Mutating a minibinder against 8-oxo-dGTP diphosphatase

The target is 8-oxo-dGTP diphosphatase from an Akkermansiaceae bacterium.

Target sequence: MLEVVCAVISDARGRILACRRGEGRHLGGLWEFPGGKVDAGESHSDALRRELQEELGIIVSVGNRLSAQVEWADGDVSIRLSAFHCKIIHGRAMALEHSEILWCDLSGLAALDWAEADLPILAEISGGFSGDPS

Starting binder sequence: QEELSAEELLELMSAEEFNQWFEELYDTVAAAYLEDEDAEPEEEEEYFEEYRKKNMPEEYELLLAYYEKLQ

Predicted starting complex, target first:
Amino acid sequence: MLEVVCAVISDARGRILACRRGEGRHLGGLWEFPGGKVDAGESHSDALRRELQEELGIIVSVGNRLSAQVEWADGDVSIRLSAFHCKIIHGRAMALEHSEILWCDLSGLAALDWAEADLPILAEISGGFSGDPS
Amino acid sequence: QEELSAEELLELMSAEEFNQWFEELYDTVAAAYLEDEDAEPEEEEEYFEEYRKKNMPEEYELLLAYYEKLQ
């Protein structure tokens, strides 16, 4: 099982950071929540802090994990994506490895072309969008 | 009496304690930011930095120590 982590980074106004994959990458031009692979011996939180420093130049607080968790296979390798709520402790997010980054409210997020693996995460942060008022 | 340095305080905190402490710190500054009619959305990071530095200097030093520890 290959563990991958990503961050739902919110600002004080409730906007969420979306990041666009570079056109030359696999699934280039699609939007994703930033993150990456968990290294051997690394916790999910440490992996996420490391990846976000590298990709965006920020230091984050890693909060609760989202209930959405996505698993798929790539050949013989099983992949699991876990998402965490994050807030910025220090720095201003910059597109250091992505082609573009964008702070969006919920309608803005829904308008973007998301990588398929990120869709369950987007659905959860949109309140399951079903309009479910639970 | 004896004051612990930011680095010493950080070593005594569990990850859970730090996260809970930061959540409260963040919420305090966010409330001030959102009530400030002169603050602009693009200035959030600068606002938080300056607010903490001016109004919460001990907390600010702990955050800096945390940042340095991660490097």
């Amino acid at each position: 099982m290959l563990e991958v982590v990503c961050a739902v980074i919110s600002d004080a106004r409730g906007r969420i950071l979306a990041c666009r994959r570079g056109e030359g990458r696999h699934l280039g031009g699609l939007w994703e929540f930033p993150g990456g692979k968990v290294d051997a011996g690394e916790s999910h939180s440490d992996a996420l802090r490391r990846e976000l420093q590298e990709e965006l130049g920020i230091i984050v607080s890693v909060g609760n994990r989202l209930s959405a968790q996505v698993e798929w296979a790539d050949g013989d390798v099983s992949i699991r994506l876990s998402a965490f709520h994050c807030k910025i402790i220090h720095g201003r997010a910059m597109a250091l490895e992505h082609s573009e980054i964008l702070w969006c409210d919920l309608s803005g997020l829904a308008a973007l072309d998301w990588a398929e693996a990120d869709l369950p995460i987007l659905a959860e942060i949109s309140g399951g969008f079903s309009g479910d008022p639970s | 009496q004896e004051e612990l340095s930011a680095e010493e305080l950080l070593e005594l905190m569990s990850a859970e304690e730090f996260n809970q402490w930061f959540e409260e710190l963040y919420d305090t500054v966010a409330a001030a930011y959102l009530e400030d009619e002169d603050a602009e959305p693009e200035e959030e990071e600068e606002y938080f930095e300056e607010y903490r530095k001016k109004n919460m200097p001990e907390e600010y030093e702990l955050l800096l120590a945390y940042y340095e520890k991660l490097q």

All structures and binding effects described here are computed predictions, with no laboratory measurements behind them.

The first mutant changes binder Glu44 to Gln, and predicted affinity is higher. Glu44, on helix 3, rests against the target's Asp11 and Ala12 and hydrogen bonds to the Ala12 backbone, which puts its negative charge beside that of Asp11. Glutamine keeps these contacts without the charge, so relief of repulsion is the likely benefit. This mutant becomes the current lead.

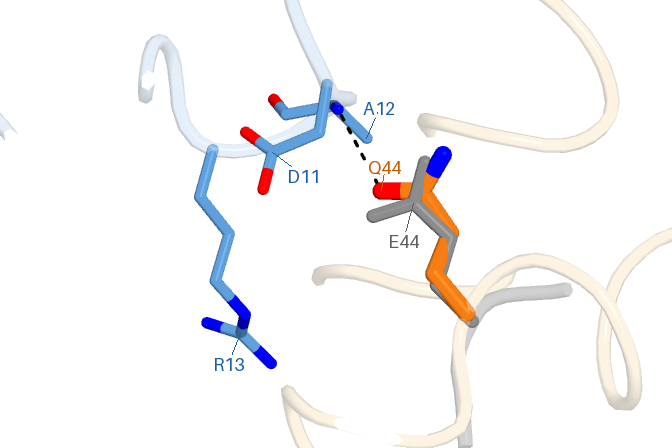
Binder Glu44 to Gln, with the old side chain in gray, the new one in orange, and target Asp11, Ala12 and Arg13 in blue. The close-ups each come from a single predicted structure, whose polar contacts are dashed; some don't hold up in repeat predictions, and the text doesn't count them.

Next, binder Glu45, Tyr66 and Tyr67 all become Gln, and the mutant scores far below the current lead. On helix 4, position 66 loses a hydrogen bond to target Arg49 and its contact with Ile89. Gln67 still reaches the target's Ile59 and His90 but also lets go of Ile89, while Gln45 stays against Ile88. Uncovering the hydrophobic Ile89 is a plausible cost.

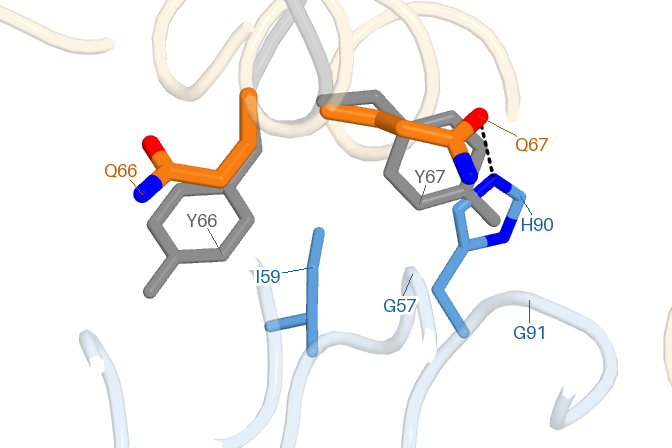
Binder Tyr66 to Gln and Tyr67 to Gln near target Gly57, Ile59, His90 and Gly91, with the old binder overlaid on the new pose.

Changing binder Asn19 to Leu, Leu63 to Arg and Tyr67 to Thr has a strongly negative predicted effect. The mutant cannot be placed reliably on the target, so only the old contacts offer clues. Leucine cannot make Asn19's side-chain hydrogen bonds to target Ser61 and the Val62 backbone, and the other mutations put a charge and a smaller side chain where the binder met target Ile89.

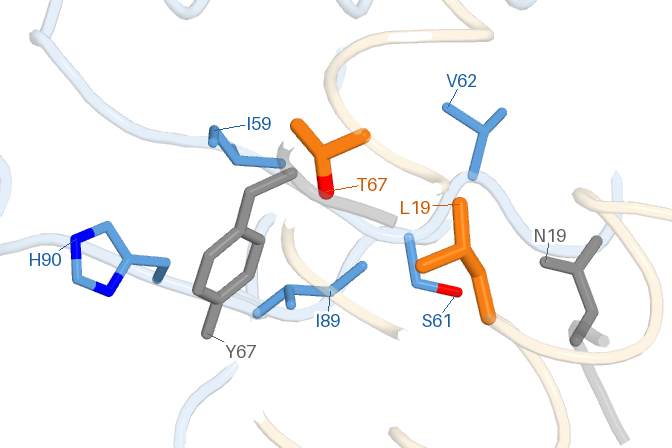
Binder Tyr67 to Thr and Asn19 to Leu, overlaid on the earlier pose with target Ile59, Ser61, Val62, Ile89 and His90.

With binder Phe22 to Tyr, Glu45 to Met and Leu62 to Ile, predicted affinity is much lower. No trustworthy binding arrangement emerges. Phe22, on helix 2, lies against target Ser61 and Ile89, where an added hydroxyl may be hard to bury, although the other mutations could share the blame.

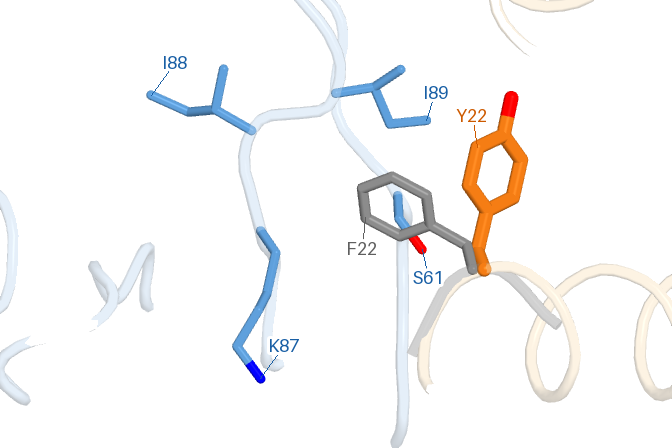
Binder Phe22 to Tyr, superimposed on the earlier pose beside target Ser61, Lys87, Ile88 and Ile89.

The combination of binder Asn19 to Asp, Gln44 to Phe and Leu70 to Ala is expected to hurt badly. Again the binder's position is uncertain. A bulky ring may fit poorly where Gln44 hydrogen bonds to the target's Ala12 backbone, and alanine removes most of the side chain that leaned on target Arg49.

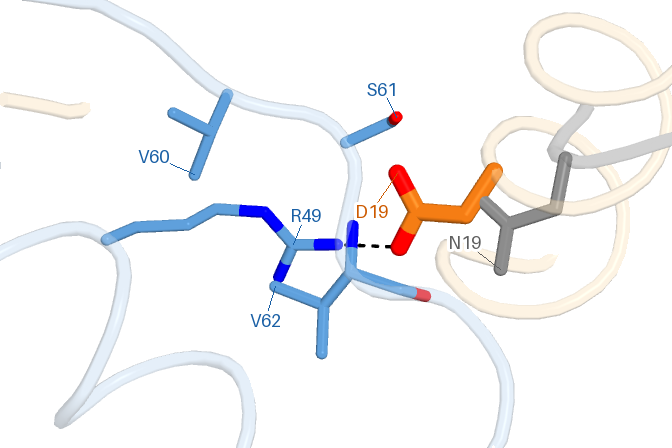
Binder Asn19 to Asp, shown with target Arg49, Val60, Ser61 and Val62.

Binder Tyr26 to Trp and Tyr67 to Ile together score above the current lead, and both are kept. On helix 2, tryptophan gives up a hydrogen bond to the target's Ala12 backbone but spreads across Asp11, Ala12 and Lys87. Ile67 likewise drops a bond to the target's Ile89 backbone while staying against Ile59, Ile89 and His90. Well-fitted nonpolar surface appears to outweigh the lost bonds.

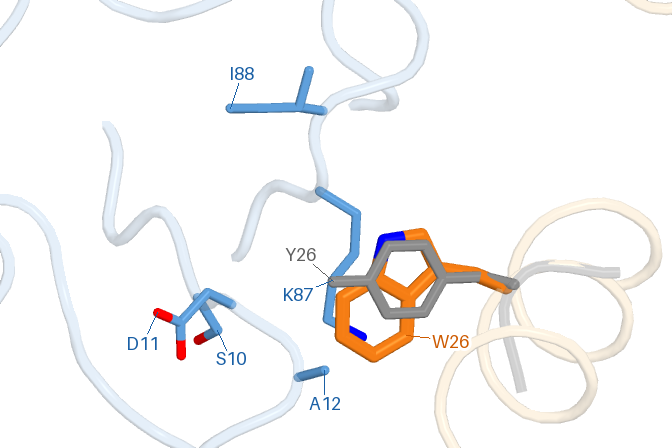
Binder Tyr26 to Trp among target Ser10, Asp11, Ala12, Lys87 and Ile88.

Mutating binder Phe18 to Leu and Leu63 to Tyr sharply lowers predicted affinity. Leu18 no longer reaches target Ile89, whereas Tyr63 sits against it and bonds to its backbone. Elsewhere, binder Asp27 gains a salt bridge to target Lys87, but binder Glu42 loses its bridge to Arg15 and binder Ile67 leaves Ile59. The new contacts apparently do not repay the disturbance.

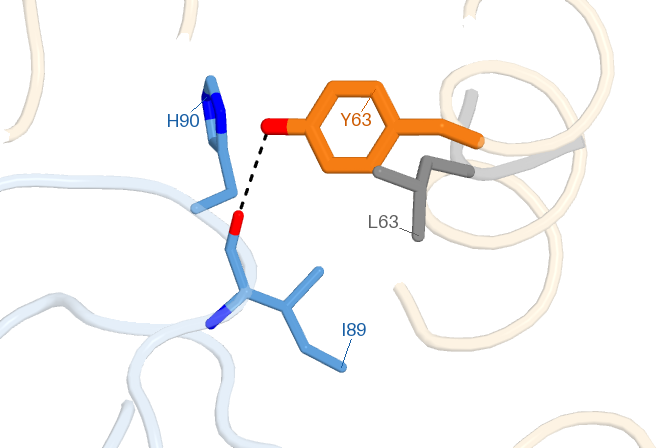
Binder Leu63 to Tyr next to target Ile89 and His90.

A mutant carrying binder Ala30 to Met, Glu45 to His and Leu70 to Phe scores far below the current lead. Met30 settles against target Ala12, His45 meets target Gly91 and Arg92 and bonds to the Gly91 backbone, and Phe70 contacts target Arg49. These look like gains, so the contacts do not explain the drop.

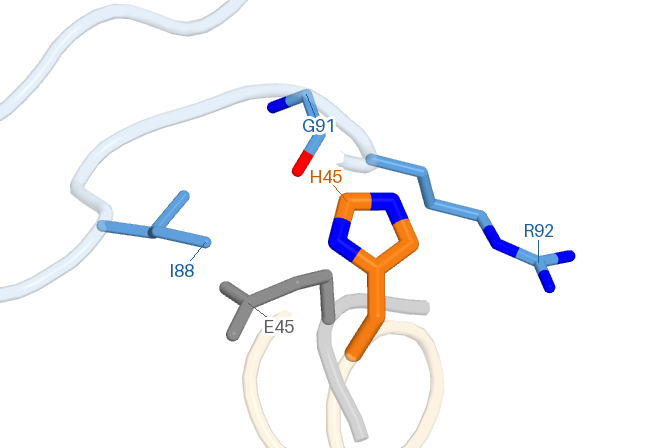
Binder Glu45 to His with target Ile88, Gly91 and Arg92.

For binder Leu9 to Gln, Ala15 to Gln and Asn19 to Asp, the predicted effect is positive, and all three join the current lead. Gln9, on helix 1, stays off the interface. On helix 2, Gln15 now reaches target Arg49, while Asp19 trades a bond to the target's Val62 backbone for a salt bridge with Arg49 and contact with Ser61. Engaging the positive arginine probably drives the gain. It also suggests that the earlier Asp19 mutant suffered from its companion mutations or its different background.

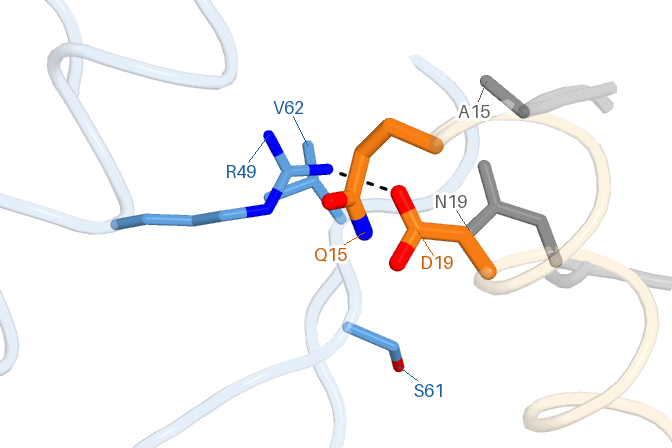
Binder Asn19 to Asp and Ala15 to Gln near target Arg49, Ser61 and Val62.

Predicted affinity is far lower with binder Phe22 to Tyr, Tyr33 to Met and Glu45 to Lys. The model finds no convincing placement. In the current lead, Phe22 nestles against target Ser61, Ile88 and Ile89, and Tyr33 covers target Ala12. Both Tyr22 mutants fare alike, which casts suspicion on the hydroxyl, but both also alter binder Glu45.

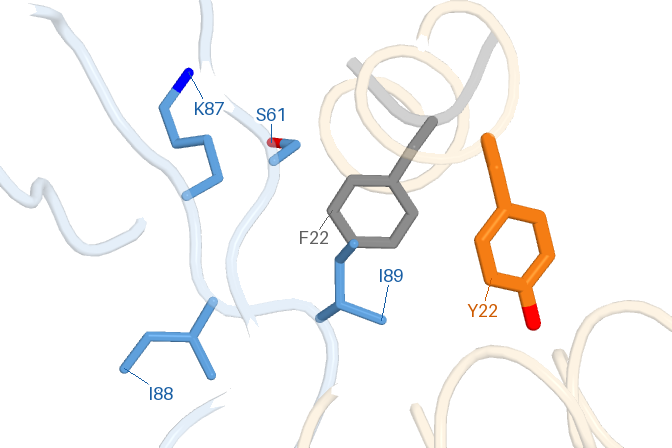
Binder Phe22 to Tyr, laid over the earlier pose with target Ser61, Lys87, Ile88 and Ile89.

Changing binder Tyr33 to Lys, Glu46 to Leu and Phe48 to Met is expected to hurt. Lys33 leaves target Ala12, and Leu46 cannot keep the salt bridge to target Arg92. Met48, like the ring before it, only grazes Ala12. Binder Glu42 also loses its bridge to target Arg15, so reduced charge pairing and a less covered Ala12 may both contribute.

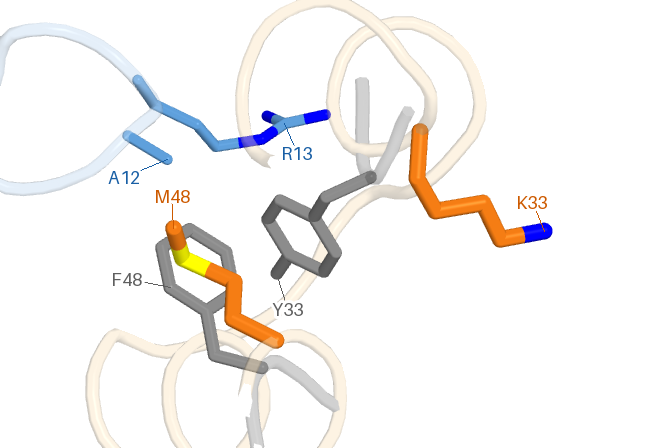
Binder Tyr33 to Lys and Phe48 to Met beside target Ala12 and Arg13.

Binder Phe18 to Tyr with Leu34 to Lys has a large negative predicted effect. Position 18 skims target Ile89 either way. Leu34, however, lay against target Ala12 and Arg13, and lysine keeps only a faint contact with Ala12. Its positive charge may be unwelcome near Arg13, and the bridge from binder Glu42 to target Arg15 disappears too.

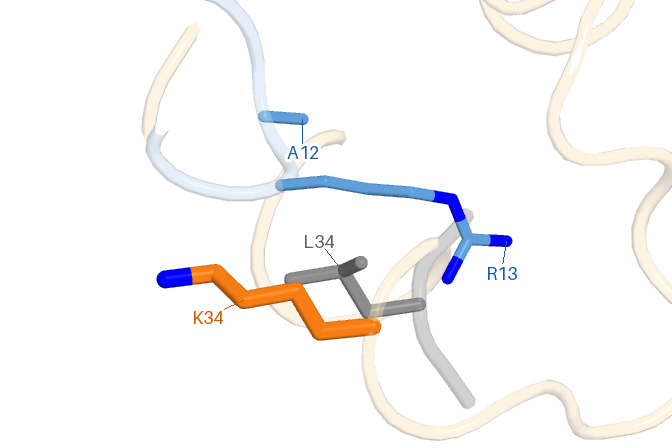
Binder Leu34 to Lys with target Ala12 and Arg13.

With binder Glu24 to Lys, Glu40 to Asp and Leu70 to Val, predicted affinity is higher, making this the current lead. Positions 24 and 40 have no lasting contact with the target before or after, and Val70 rests on target Ile59 as leucine did. The contacts give no clear reason for the improvement.

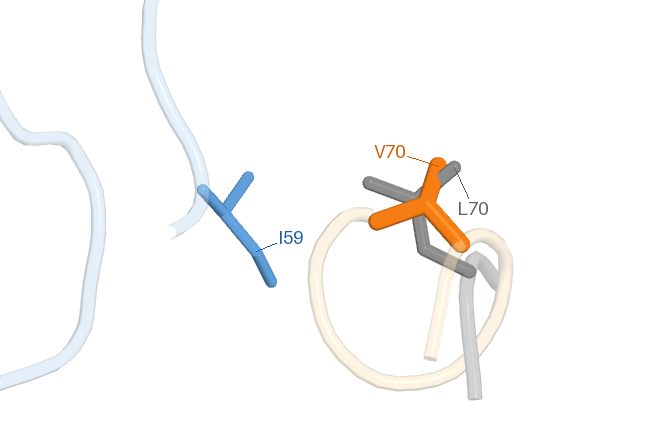
Binder Leu70 to Val beside target Ile59.

The pair of binder Pro41 to Gly and Gln71 to Tyr scores below the current lead. Glycine loses the proline's light contact with target Arg13 and Arg15, and it may loosen the loop leading into helix 3. At the binder's end, Tyr71 still brushes target Gln53 but no longer Ile59 or His90.

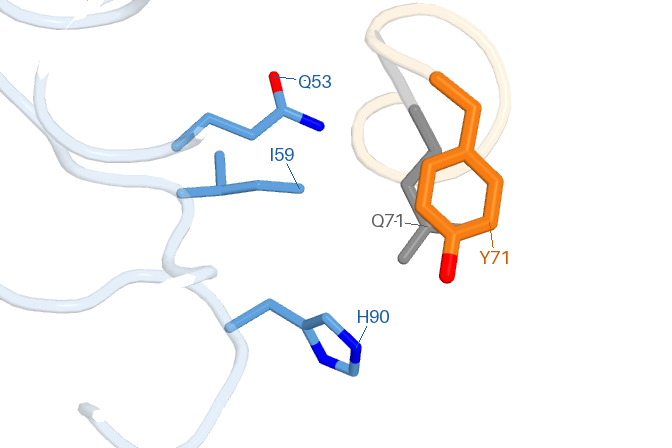
Binder Gln71 to Tyr near target Gln53, Ile59 and His90.

Mutating binder Glu23 to Leu and Leu63 to Ile leaves predicted affinity about the same, so neither is kept. Leu23 lies against target Ser61 and Lys87 without the glutamate's hydrogen bond and salt bridge, while binder Asp19 picks up hydrogen bonding to Ser61, perhaps compensating. Position 63 remains at the fringe of target Ile89.

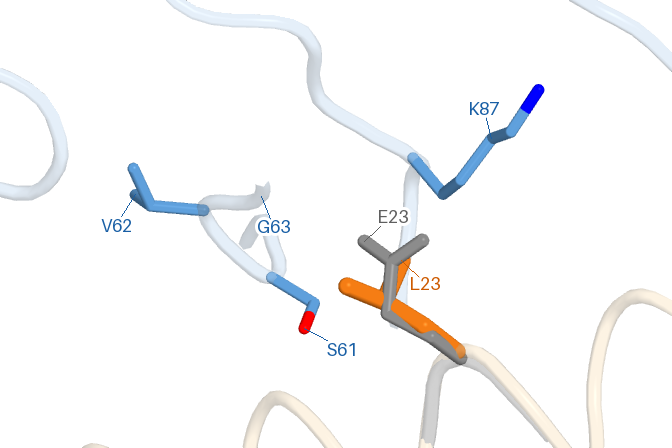
Binder Glu23 to Leu with target Ser61, Val62, Gly63 and Lys87.

On its own, binder Thr28 to Glu has a roughly neutral predicted effect, and the current lead stands. Neither side chain at this helix 2 position engages the target steadily, which fits the result.

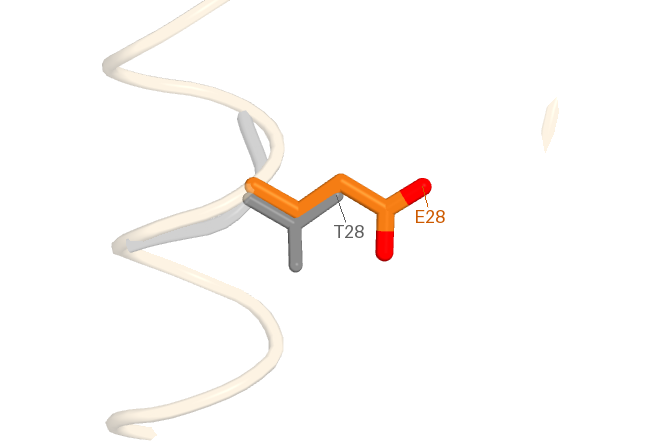
Binder Thr28 to Glu, with no target residue near enough to draw.

Binder Leu34 to Glu with Glu45 to Tyr is expected to hurt. Glu34 abandons target Ala12 and Arg13, while Tyr45 shifts from target Ile88 to a hydrogen bond with His90. Mutants with either charge at position 34 lose ground, suggesting that leucine's nonpolar contact matters more than charge there, though neither mutation is tested alone.

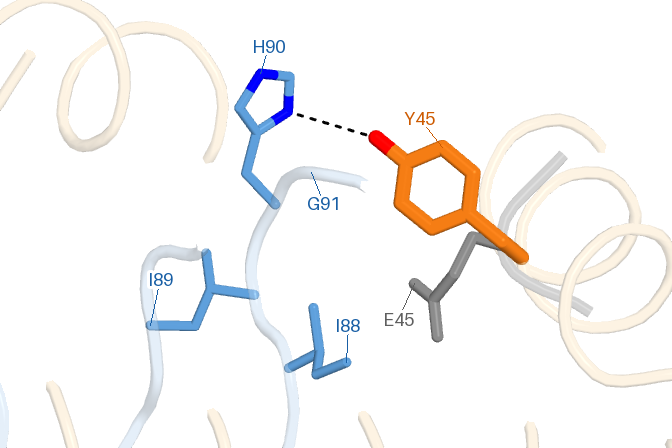
Binder Glu45 to Tyr among target Ile88, Ile89, His90 and Gly91.

The best design overall carries Leu9 to Gln, Ala15 to Gln, Asn19 to Asp, Glu24 to Lys, Tyr26 to Trp, Glu40 to Asp, Glu44 to Gln, Tyr67 to Ile and Leu70 to Val. Its predicted affinity is far higher than the starting binder's, and its interface is modelled with confidence.

Final binder sequence: QEELSAEEQLELMSQEEFDQWFEKLWDTVAAAYLEDEDADPEEQEEYFEEYRKKNMPEEYELLLAYIEKVQ

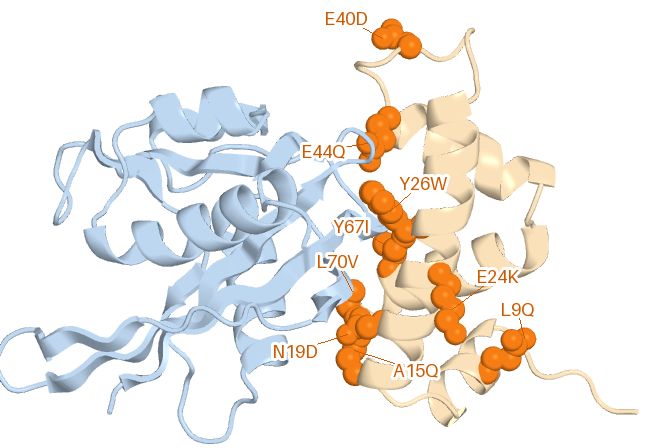
The whole final complex, with the target in pale blue, the binder in pale orange and the side chains that differ from the start as orange spheres.

The predictions favor a binder that covers two areas of this target with nonpolar side chains. Around the target's Ile59 and Ile89, that means aromatic Phe22 and Tyr66 with branched Ile67 and Val70, and probably Phe18 at the edge. Around target Ala12, it means a broad Trp26 alongside Ala30, Tyr33 and Leu34. Binder position 44 does best as a neutral, polar glutamine that bonds to the Ala12 backbone without repelling target Asp11, the only gain traced to a single mutation.

Around these areas, the predictions favor acidic residues facing the target's arginines: binder Asp19, with Gln15 nearby, at target Arg49, binder Glu42 at target Arg15, and binder Glu46 at target Arg92. The bridge from binder Glu23 to target Lys87 appears replaceable. The warnings are less certain because they come from combined mutations, but they point away from a hydroxyl on binder Phe22, charges at 33 or 34, glycine at 41, replacing Glu45, and smaller polar side chains at 66 or 67.